A tryptophan sat on a strand of the target, just after a proline, in a patch of nonpolar side chains and exposed backbone bordered by arginines. The target was a DUF2288 domain-containing protein from Gammaproteobacteria, and the design facing it was a 75-residue minibinder with two helices. Every complex described here was a computed model, and every binding outcome was a prediction drawn from those models, with nothing measured.

Target sequence: MNDEERTLRARLNAETGKLEWPEVERHFARGAVVKVSASLDLVEVAARMAGDDVAAIRGWMEAGTLCRASDDDARIWGARRPLFWAVVAAPWLLVQEIEYSDAP

Starting binder: SEERRRELREKRREIREELRELEEKILNIYRAFRRNGGGISEDEYKKLIEELWKELRKLQDEFWDILMLLIELAD

The predicted pose of the binder on its target:
Amino acid sequence: MNDEERTLRARLNAETGKLEWPEVERHFARGAVVKVSASLDLVEVAARMAGDDVAAIRGWMEAGTLCRASDDDARIWGARRPLFWAVVAAPWLLVQEIEYSDAP
Amino acid sequence: SEERRRELREKRREIREELRELEEKILNIYRAFRRNGGGISEDEYKKLIEELWKELRKLQDEFWDILMLLIELAD
Repeated sequence: MNDEERTLRARLNAETGKLEWPEVERHFARGAVVKVSASLDLVEVAARMAGDDVAAIRGWMEAGTLCRASDDDARIWGARRPLFWAVVAAPWLLVQEIEYSDAP
Repeated sequence: SEERRRELREKRREIREELRELEEKILNIYRAFRRNGGGISEDEYKKLIEELWKELRKLQDEFWDILMLLIELAD
């Protein structure tokens, strides 16, 4: 990871925030939402999306860990109302469901 | 195919700029709506930005499609 990537990741990490479904829904309506699996590092995904790292993006899509949010996702999210970690990787809003756990 | 990739990247740059400009326009309308009541109702706000959101969605879809094509053309 070079210095430029390290700086970008630090900025994206600082810009990552918590959103609820109603806020995510506004971005979904304009087609901007990309769903990121809880197994991935959201900031790394955001950095690669912002840089159009086609190889990384393809790999994640083939693994099923990154995809554009679907109408089914929106319906499920509307019912469950999860919290999301969210970060902008223009023109996308990347969202990752926050897993309920025994975390402190 | 190399010329195809160049054309797609160029179009993507254009769409990214259009998206940025449109997003800023929508944000400015939102700020006007929230500031001191803004002089506009929620219904007026929805009407004002509905066409902009439709345009934004079309650009987002096109940007996604271009990304998918670039993925297809990569090794």

That tryptophan was target W92. The binder's second helix ran from target R26 and R30, past P91 and W92, to V54 and R58, while its first helix reached target D52, P91 and R30. Each variant was built on the best design so far, the current lead, and every change was in the binder.

## Variant 1: position 57

With R57->H in the second helix, the binder was predicted to grip the target more loosely than the starting design did. The arginine had hydrogen-bonded to the backbone of target A29 and rested against R30 and G31, though it lay near the like charge of target R68. Histidine would ease that repulsion, but the variant had no reliable modeled placement, so the cause of the loss stayed unclear.

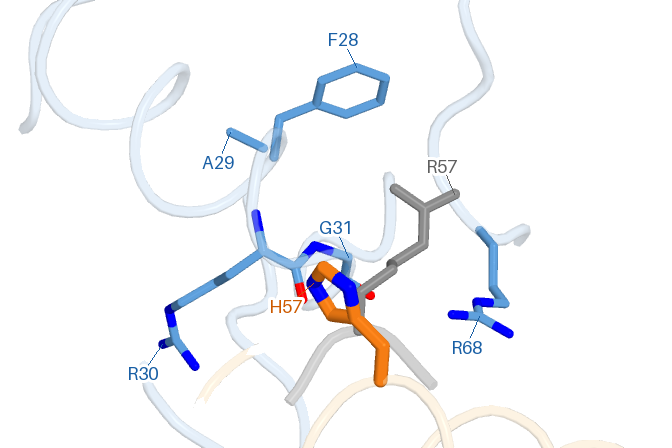
R57->H beside target A29, R30, G31 and R68, with the old side chain gray, the new one orange and target residues blue. Dashes in these pictures mark polar contacts in a single prediction; the text goes by what most predictions agree on, which may be fewer bonds.

## Variant 2: positions 60 and 61

The variant with Q60->N and D61->E was expected to bind more weakly than the current lead. Midway along the second helix, Q60 had lain against target G31 and A32 and hydrogen-bonded to the P91 backbone, while D61 formed a salt bridge with target R68. Both changes kept the chemistry and altered the reach. No trustworthy complex emerged, so a length mismatch was only a guess.

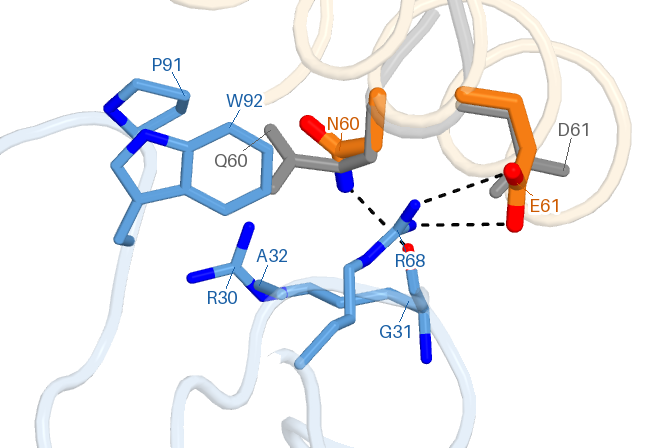
Q60->N and D61->E near target G31, A32, R68 and P91.

## Variant 3: position 74

When A74->L was modeled, the complex was stabilized. In the binder's terminal loop, alanine had offered just a backbone hydrogen bond to target R58. Leucine nestled against target V54, A55 and R58, and binder L67 gained contact with target I57. The larger side chain probably covered nonpolar surface that alanine could not reach. This became the current lead.

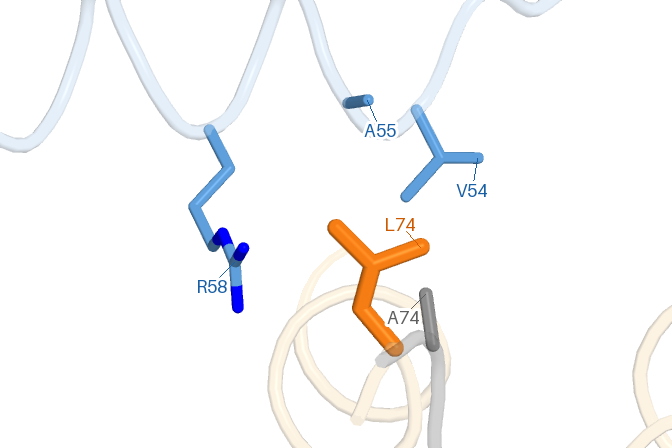
A74->L with target V54, A55 and R58.

## Variant 4: positions 57 and 60

Introducing R57->H and Q60->H raised the predicted affinity. H57 kept the hydrogen bond to the target A29 backbone, added bonds to the G31 and R30 backbone, and removed the positive charge near R68. H60 preserved glutamine's contacts with target G31, A32, P91 and W92 and added a bond to the R30 backbone. Binder W53 also gained contact with target A29.

Histidine can both lie flat and hydrogen-bond, which plausibly suited this exposed backbone. Yet R57->H alone had fared worse in the starting design, so its value apparently depended on context. Both changes were carried forward.

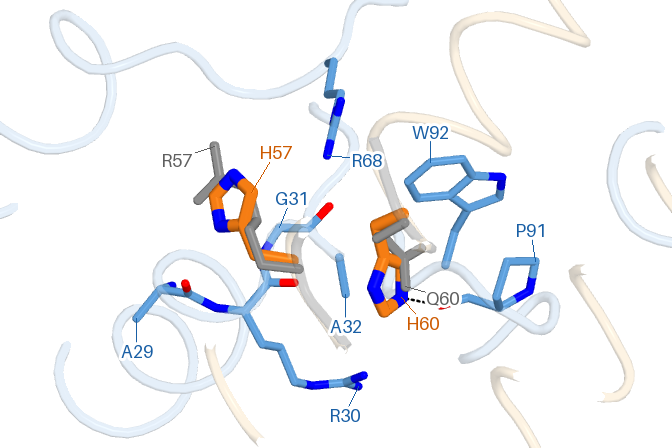
Q60->H and R57->H among target A29, R30, G31, P91 and W92.

## Variant 5: position 75

D75->Y, at the end of the chain, seemed to hurt predicted binding. The aspartate had formed a salt bridge with target R58, whereas tyrosine leaned against that arginine and hydrogen-bonded to it. Perhaps the bulky ring was awkward at this end of the interface, but the contacts did not settle the matter.

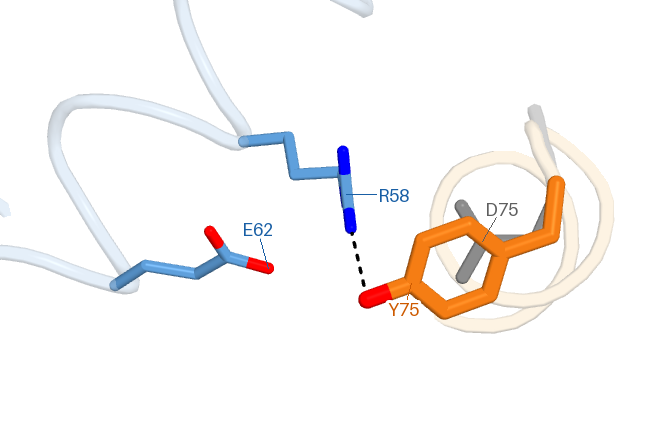
D75->Y near target R58 and E62.

## Variant 6: positions 61, 70, 74 and 75

For D61->Q, L70->Y, L74->F and D75->Y together, predicted binding moved sharply downward. The acids had paired with target R68 and R58, and both leucines had touched target V54. The model could not place this binder with confidence. Three new rings may have crowded the chain's end, but no single change could be blamed.

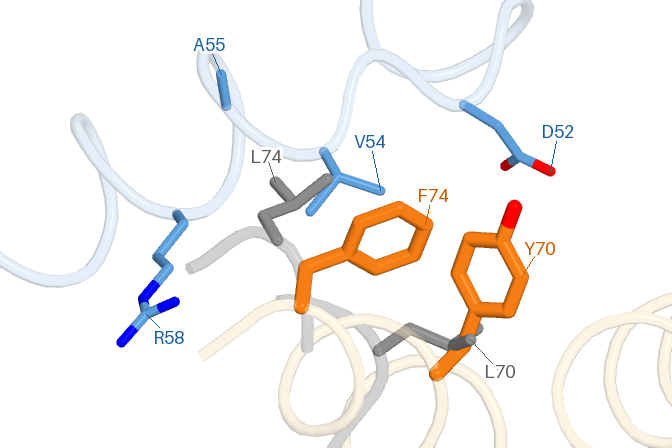
L74->F and L70->Y near target V54, A55 and R58.

## Variant 7: positions 56, 61, 63 and 68

Once L56->E, D61->Y, F63->Y and M68->F were made in the second helix, the modeled grip was far looser. E56 gained a salt bridge with target R30, but binder E23 lost its own. Y61 merely rested against target R68, Y63 stayed against P91 and W92, and F68 only grazed target M61, where methionine had fitted.

Binder H57 also lost its bonds to the target A29 and G31 backbone. Gains elsewhere, including a salt bridge from binder R9 to target D52, evidently did not compensate.

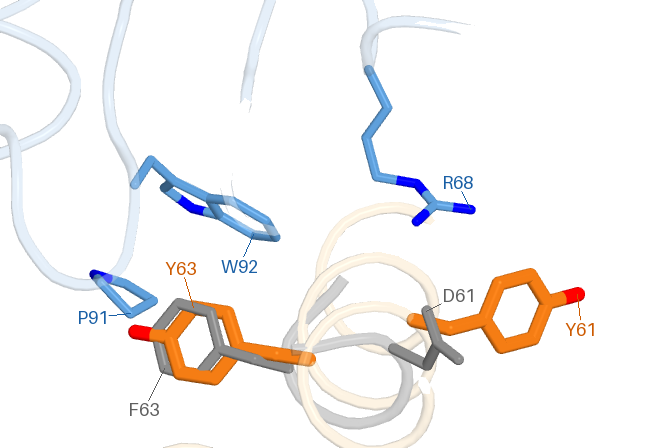
F63->Y and D61->Y with target R68, P91 and W92.

## Variant 8: positions 64 and 75

The variant carrying W64->D and D75->Y was expected to show much weaker binding. In the second helix, W64 had spanned target M61, R68 and W92, and D75 had paired with target R58. No dependable complex was obtained. A small acid would leave that broad surface uncovered, although the tyrosine had already been unfavorable alone.

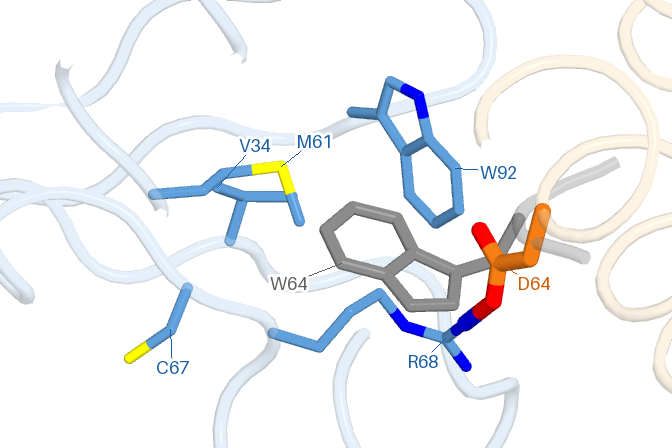
W64->D near target M61, R68 and W92.

## Variant 9: positions 57 and 61

Modeling H57->F with D61->N destabilized the complex. Phenylalanine still lay against target A29, R30 and G31, but histidine's hydrogen bonds to that backbone were gone. N61 reduced the salt bridge with target R68 to a hydrogen bond. Either weakening of polar contact could have been responsible.

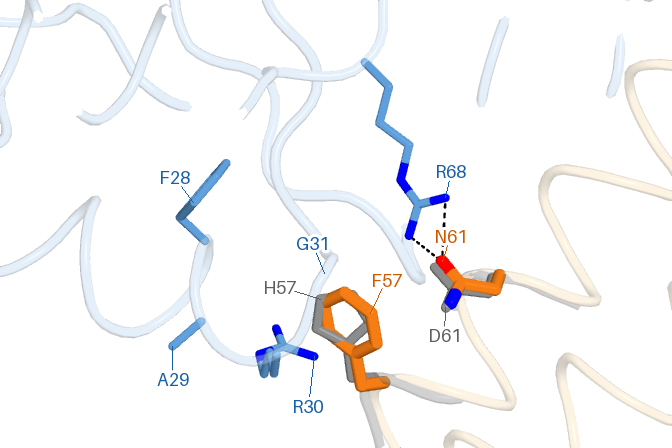
H57->F and D61->N beside target A29, R30, G31 and R68.

## Variant 10: position 26

Introducing I26->R into the first helix raised the computed affinity. Neither side chain touched the target consistently, and binder E23 lost its salt bridge with target R30, so the contacts did not explain the gain. The arginine was kept in the current lead.

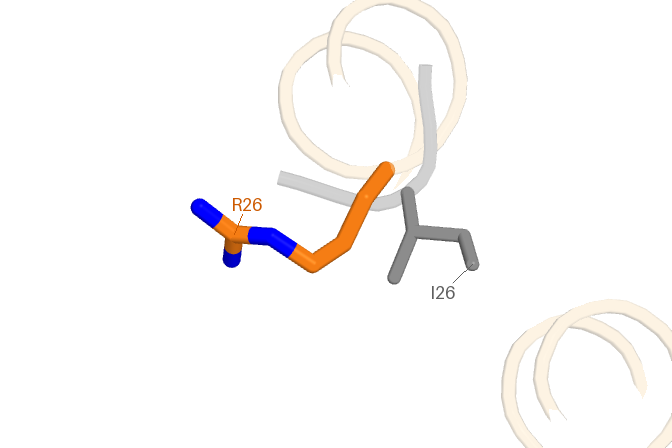
I26->R, with no target residue close enough to be drawn.

## Variant 11: positions 19, 53, 67 and 75

Together, L19->I, W53->Y, L67->E and D75->N seemed to matter little for predicted binding. I19, in the first helix, still touched target P91. Y53 stayed against target A29 and R30 without tryptophan's bond to the target R26 backbone. E67 gave up contact with target I57 and sat near the like charge of D52, while N75 let go of R58.

Binder L70 left target V54, and the bridge from binder E23 to target R30 returned. Effects may have offset one another, and none of these changes was adopted.

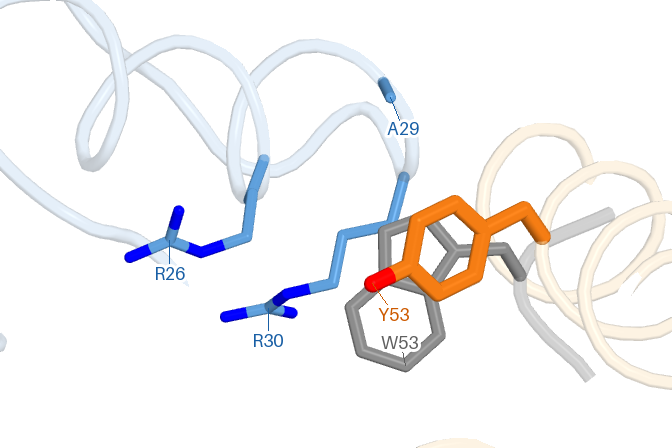
W53->Y with target R26, A29 and R30.

## Variant 12: positions 57, 60, 64 and 74

With H57->S, H60->S, W64->Q and L74->Q, the predicted direction was steeply downward. The histidines had lined the target loop around G31, W64 had covered target M61, R68 and W92, and L74 had met target V54, A55 and R58. Smaller or more polar replacements presumably stripped away too much at once, and no convincing arrangement was found.

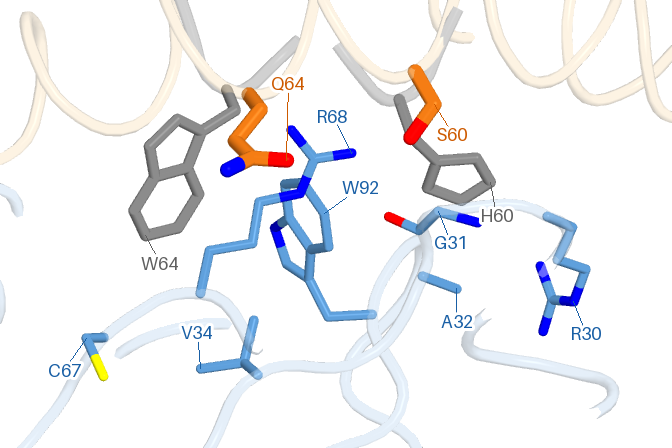
H60->S and W64->Q, laid onto the earlier design's pose, near target G31, A32, R68 and W92.

## Variant 13: position 53

After W53->D in the second helix, the binder was predicted to grip about as tightly as the current lead. Aspartate kept contact with target R30 but lost A29 and the bond to the target R26 backbone. Binder E23 regained its bridge to R30, and binder L67 reached target V54. This tryptophan appeared dispensable, perhaps because it sat at the arginine-rich rim, but the current lead retained it.

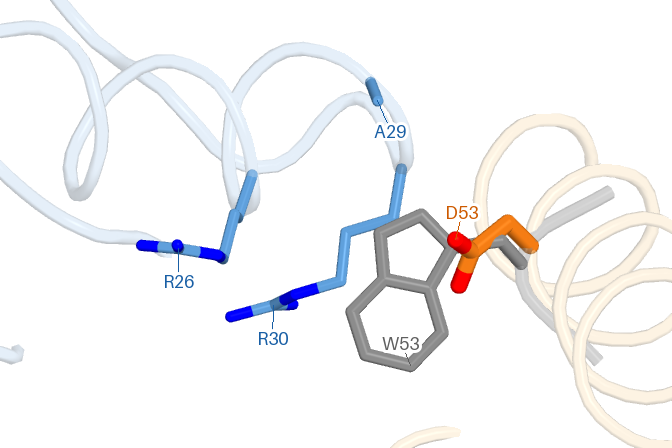
W53->D beside target R26, A29 and R30.

## Variant 14: positions 64 and 67

The W64->L and L67->A variant was expected to bind far more weakly. Both replacements were nonpolar but smaller, shrinking the side chains that had met target M61, R68 and W92 and, one turn along, I57. The complex could not be modeled reliably. Size probably mattered here as well as hydrophobicity, though the two changes were not separated.

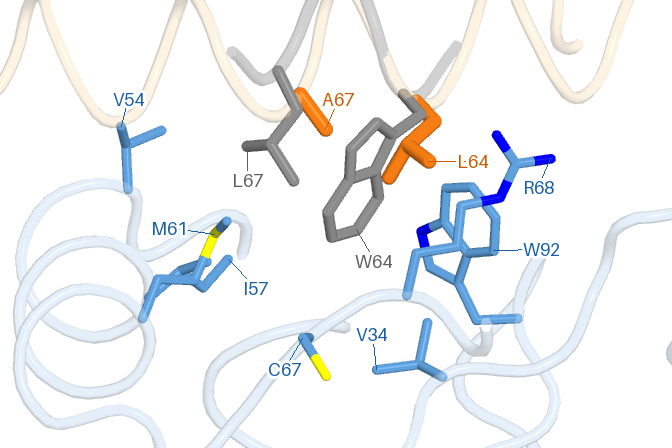
W64->L and L67->A, laid onto the earlier design's pose, near target I57, M61, R68 and W92.

## Variant 15: position 75

When D75->Y was modeled on the current lead, now carrying binder R26, the complex was again destabilized. Tyrosine replaced the salt bridge to target R58 with simple contact, this time without a hydrogen bond. The repeat suggested that the ring suited the chain's end poorly.

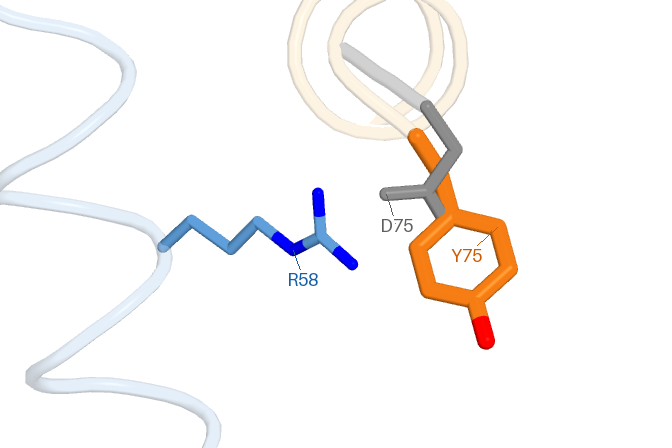
D75->Y beside target R58.

## Variant 16: positions 57 and 74

Introducing H57->S and L74->V greatly lowered the predicted affinity. S57 kept the backbone bond and contact with target R30 but no longer reached G31. V74 touched target V54 and R58, gaining a backbone bond to the latter, but lost A55. Binder W53 also lost its bond to target R26. Shorter side chains probably left both patches less well covered.

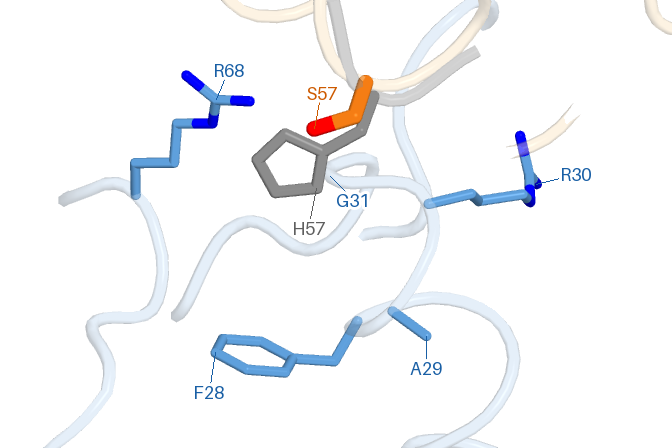
H57->S near target A29, R30 and G31.

## Variant 17: positions 19, 60, 70 and 74

L19->R, H60->F, L70->E and L74->F together seemed to hurt predicted binding badly. Charges replaced the leucines that had touched target P91 and V54, and a large ring replaced L74. Phenylalanine at 60 could not reproduce histidine's side-chain bonding to the backbone of target R30 and P91. Without a credible complex, these remained suspects only.

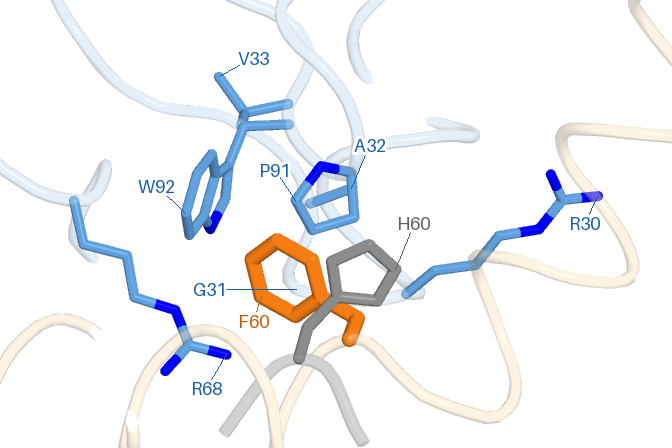
H60->F near target R30, G31, P91 and W92.

## Variant 18: position 71

For I71->E, late in the second helix, computed binding fell a long way. Like isoleucine, glutamate touched target V54 and R58, and it even formed a salt bridge with R58, while binder R16 gained one with target D52. But E71 lay near the negative charge of target E62, and binder L74 lost contact with R58. Repulsion and the cost of burying a charge probably outweighed the new pairs.

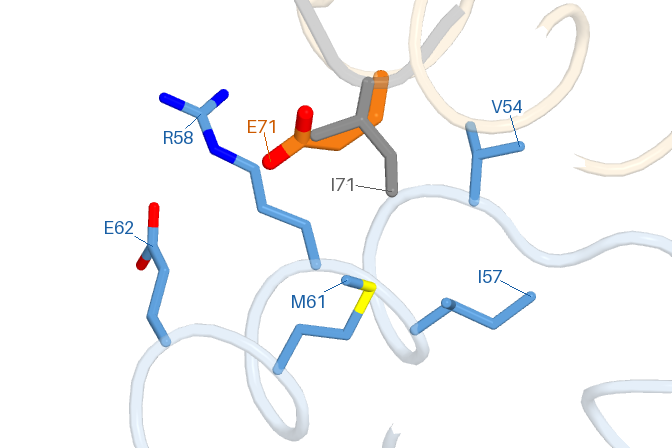
I71->E among target V54, R58 and E62.

## Variant 19: positions 9, 11, 70 and 75

Once R9->K, K11->E, L70->S and D75->N were made, the binder was predicted to grip more tightly. In the first helix, K9 only brushed target D52, where arginine had formed a salt bridge, and position 11 stayed clear of the target. S70 kept leucine's contact with target V54, while N75 traded a salt bridge with target R58 for a glancing touch.

The contacts did not explain the gain, but it suggested that neither bridge was essential. All four changes were kept.

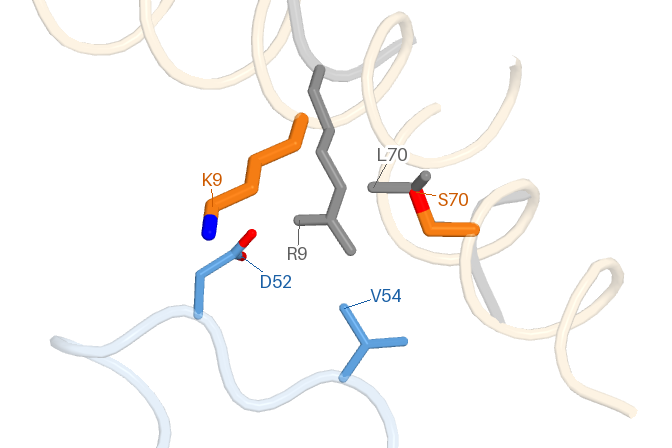
L70->S and R9->K with target V54 and D52.

## What the predictions favor

That variant was the best overall, with a confidently modeled interface and far better predicted binding than the start. It carried R9->K, K11->E, I26->R, R57->H, Q60->H, L70->S, A74->L and D75->N.

Final binder: SEERRRELKEERREIREELRELEEKRLNIYRAFRRNGGGISEDEYKKLIEELWKELHKLHDEFWDILMLSIELLN

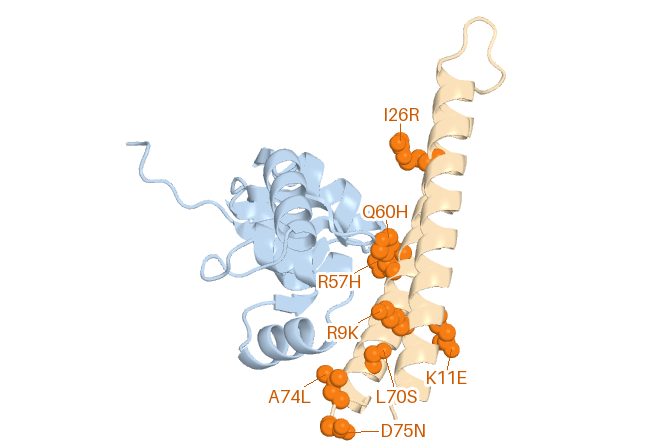
The whole final complex, with the target pale blue, the binder pale orange and side chains that differ from the start as orange spheres.

The predictions favored a second helix that matched nonpolar surface and exposed backbone in turn. Binder I71 and L74 supplied aliphatic cover for target V54, A55 and R58, and had the clearest support from single changes. Histidines at binder 57 and 60, as a pair, suited the backbone of target A29 to G31 and P91. A large aromatic at binder 64 covered target M61, R68 and W92, with F63 and M68 alongside and the acid D61 facing R68, although these were only ever changed in combination.

Binder positions 53 and 70 tolerated small polar residues, and 75 tolerated asparagine. The models argued against glutamate at 71, tyrosine at 75, and combinations that shrank the side chains at 57, 60, 64 or 74. For this target, an added salt bridge was a poor guide to predicted affinity, while close nonpolar fit and hydrogen bonds to its backbone were better ones.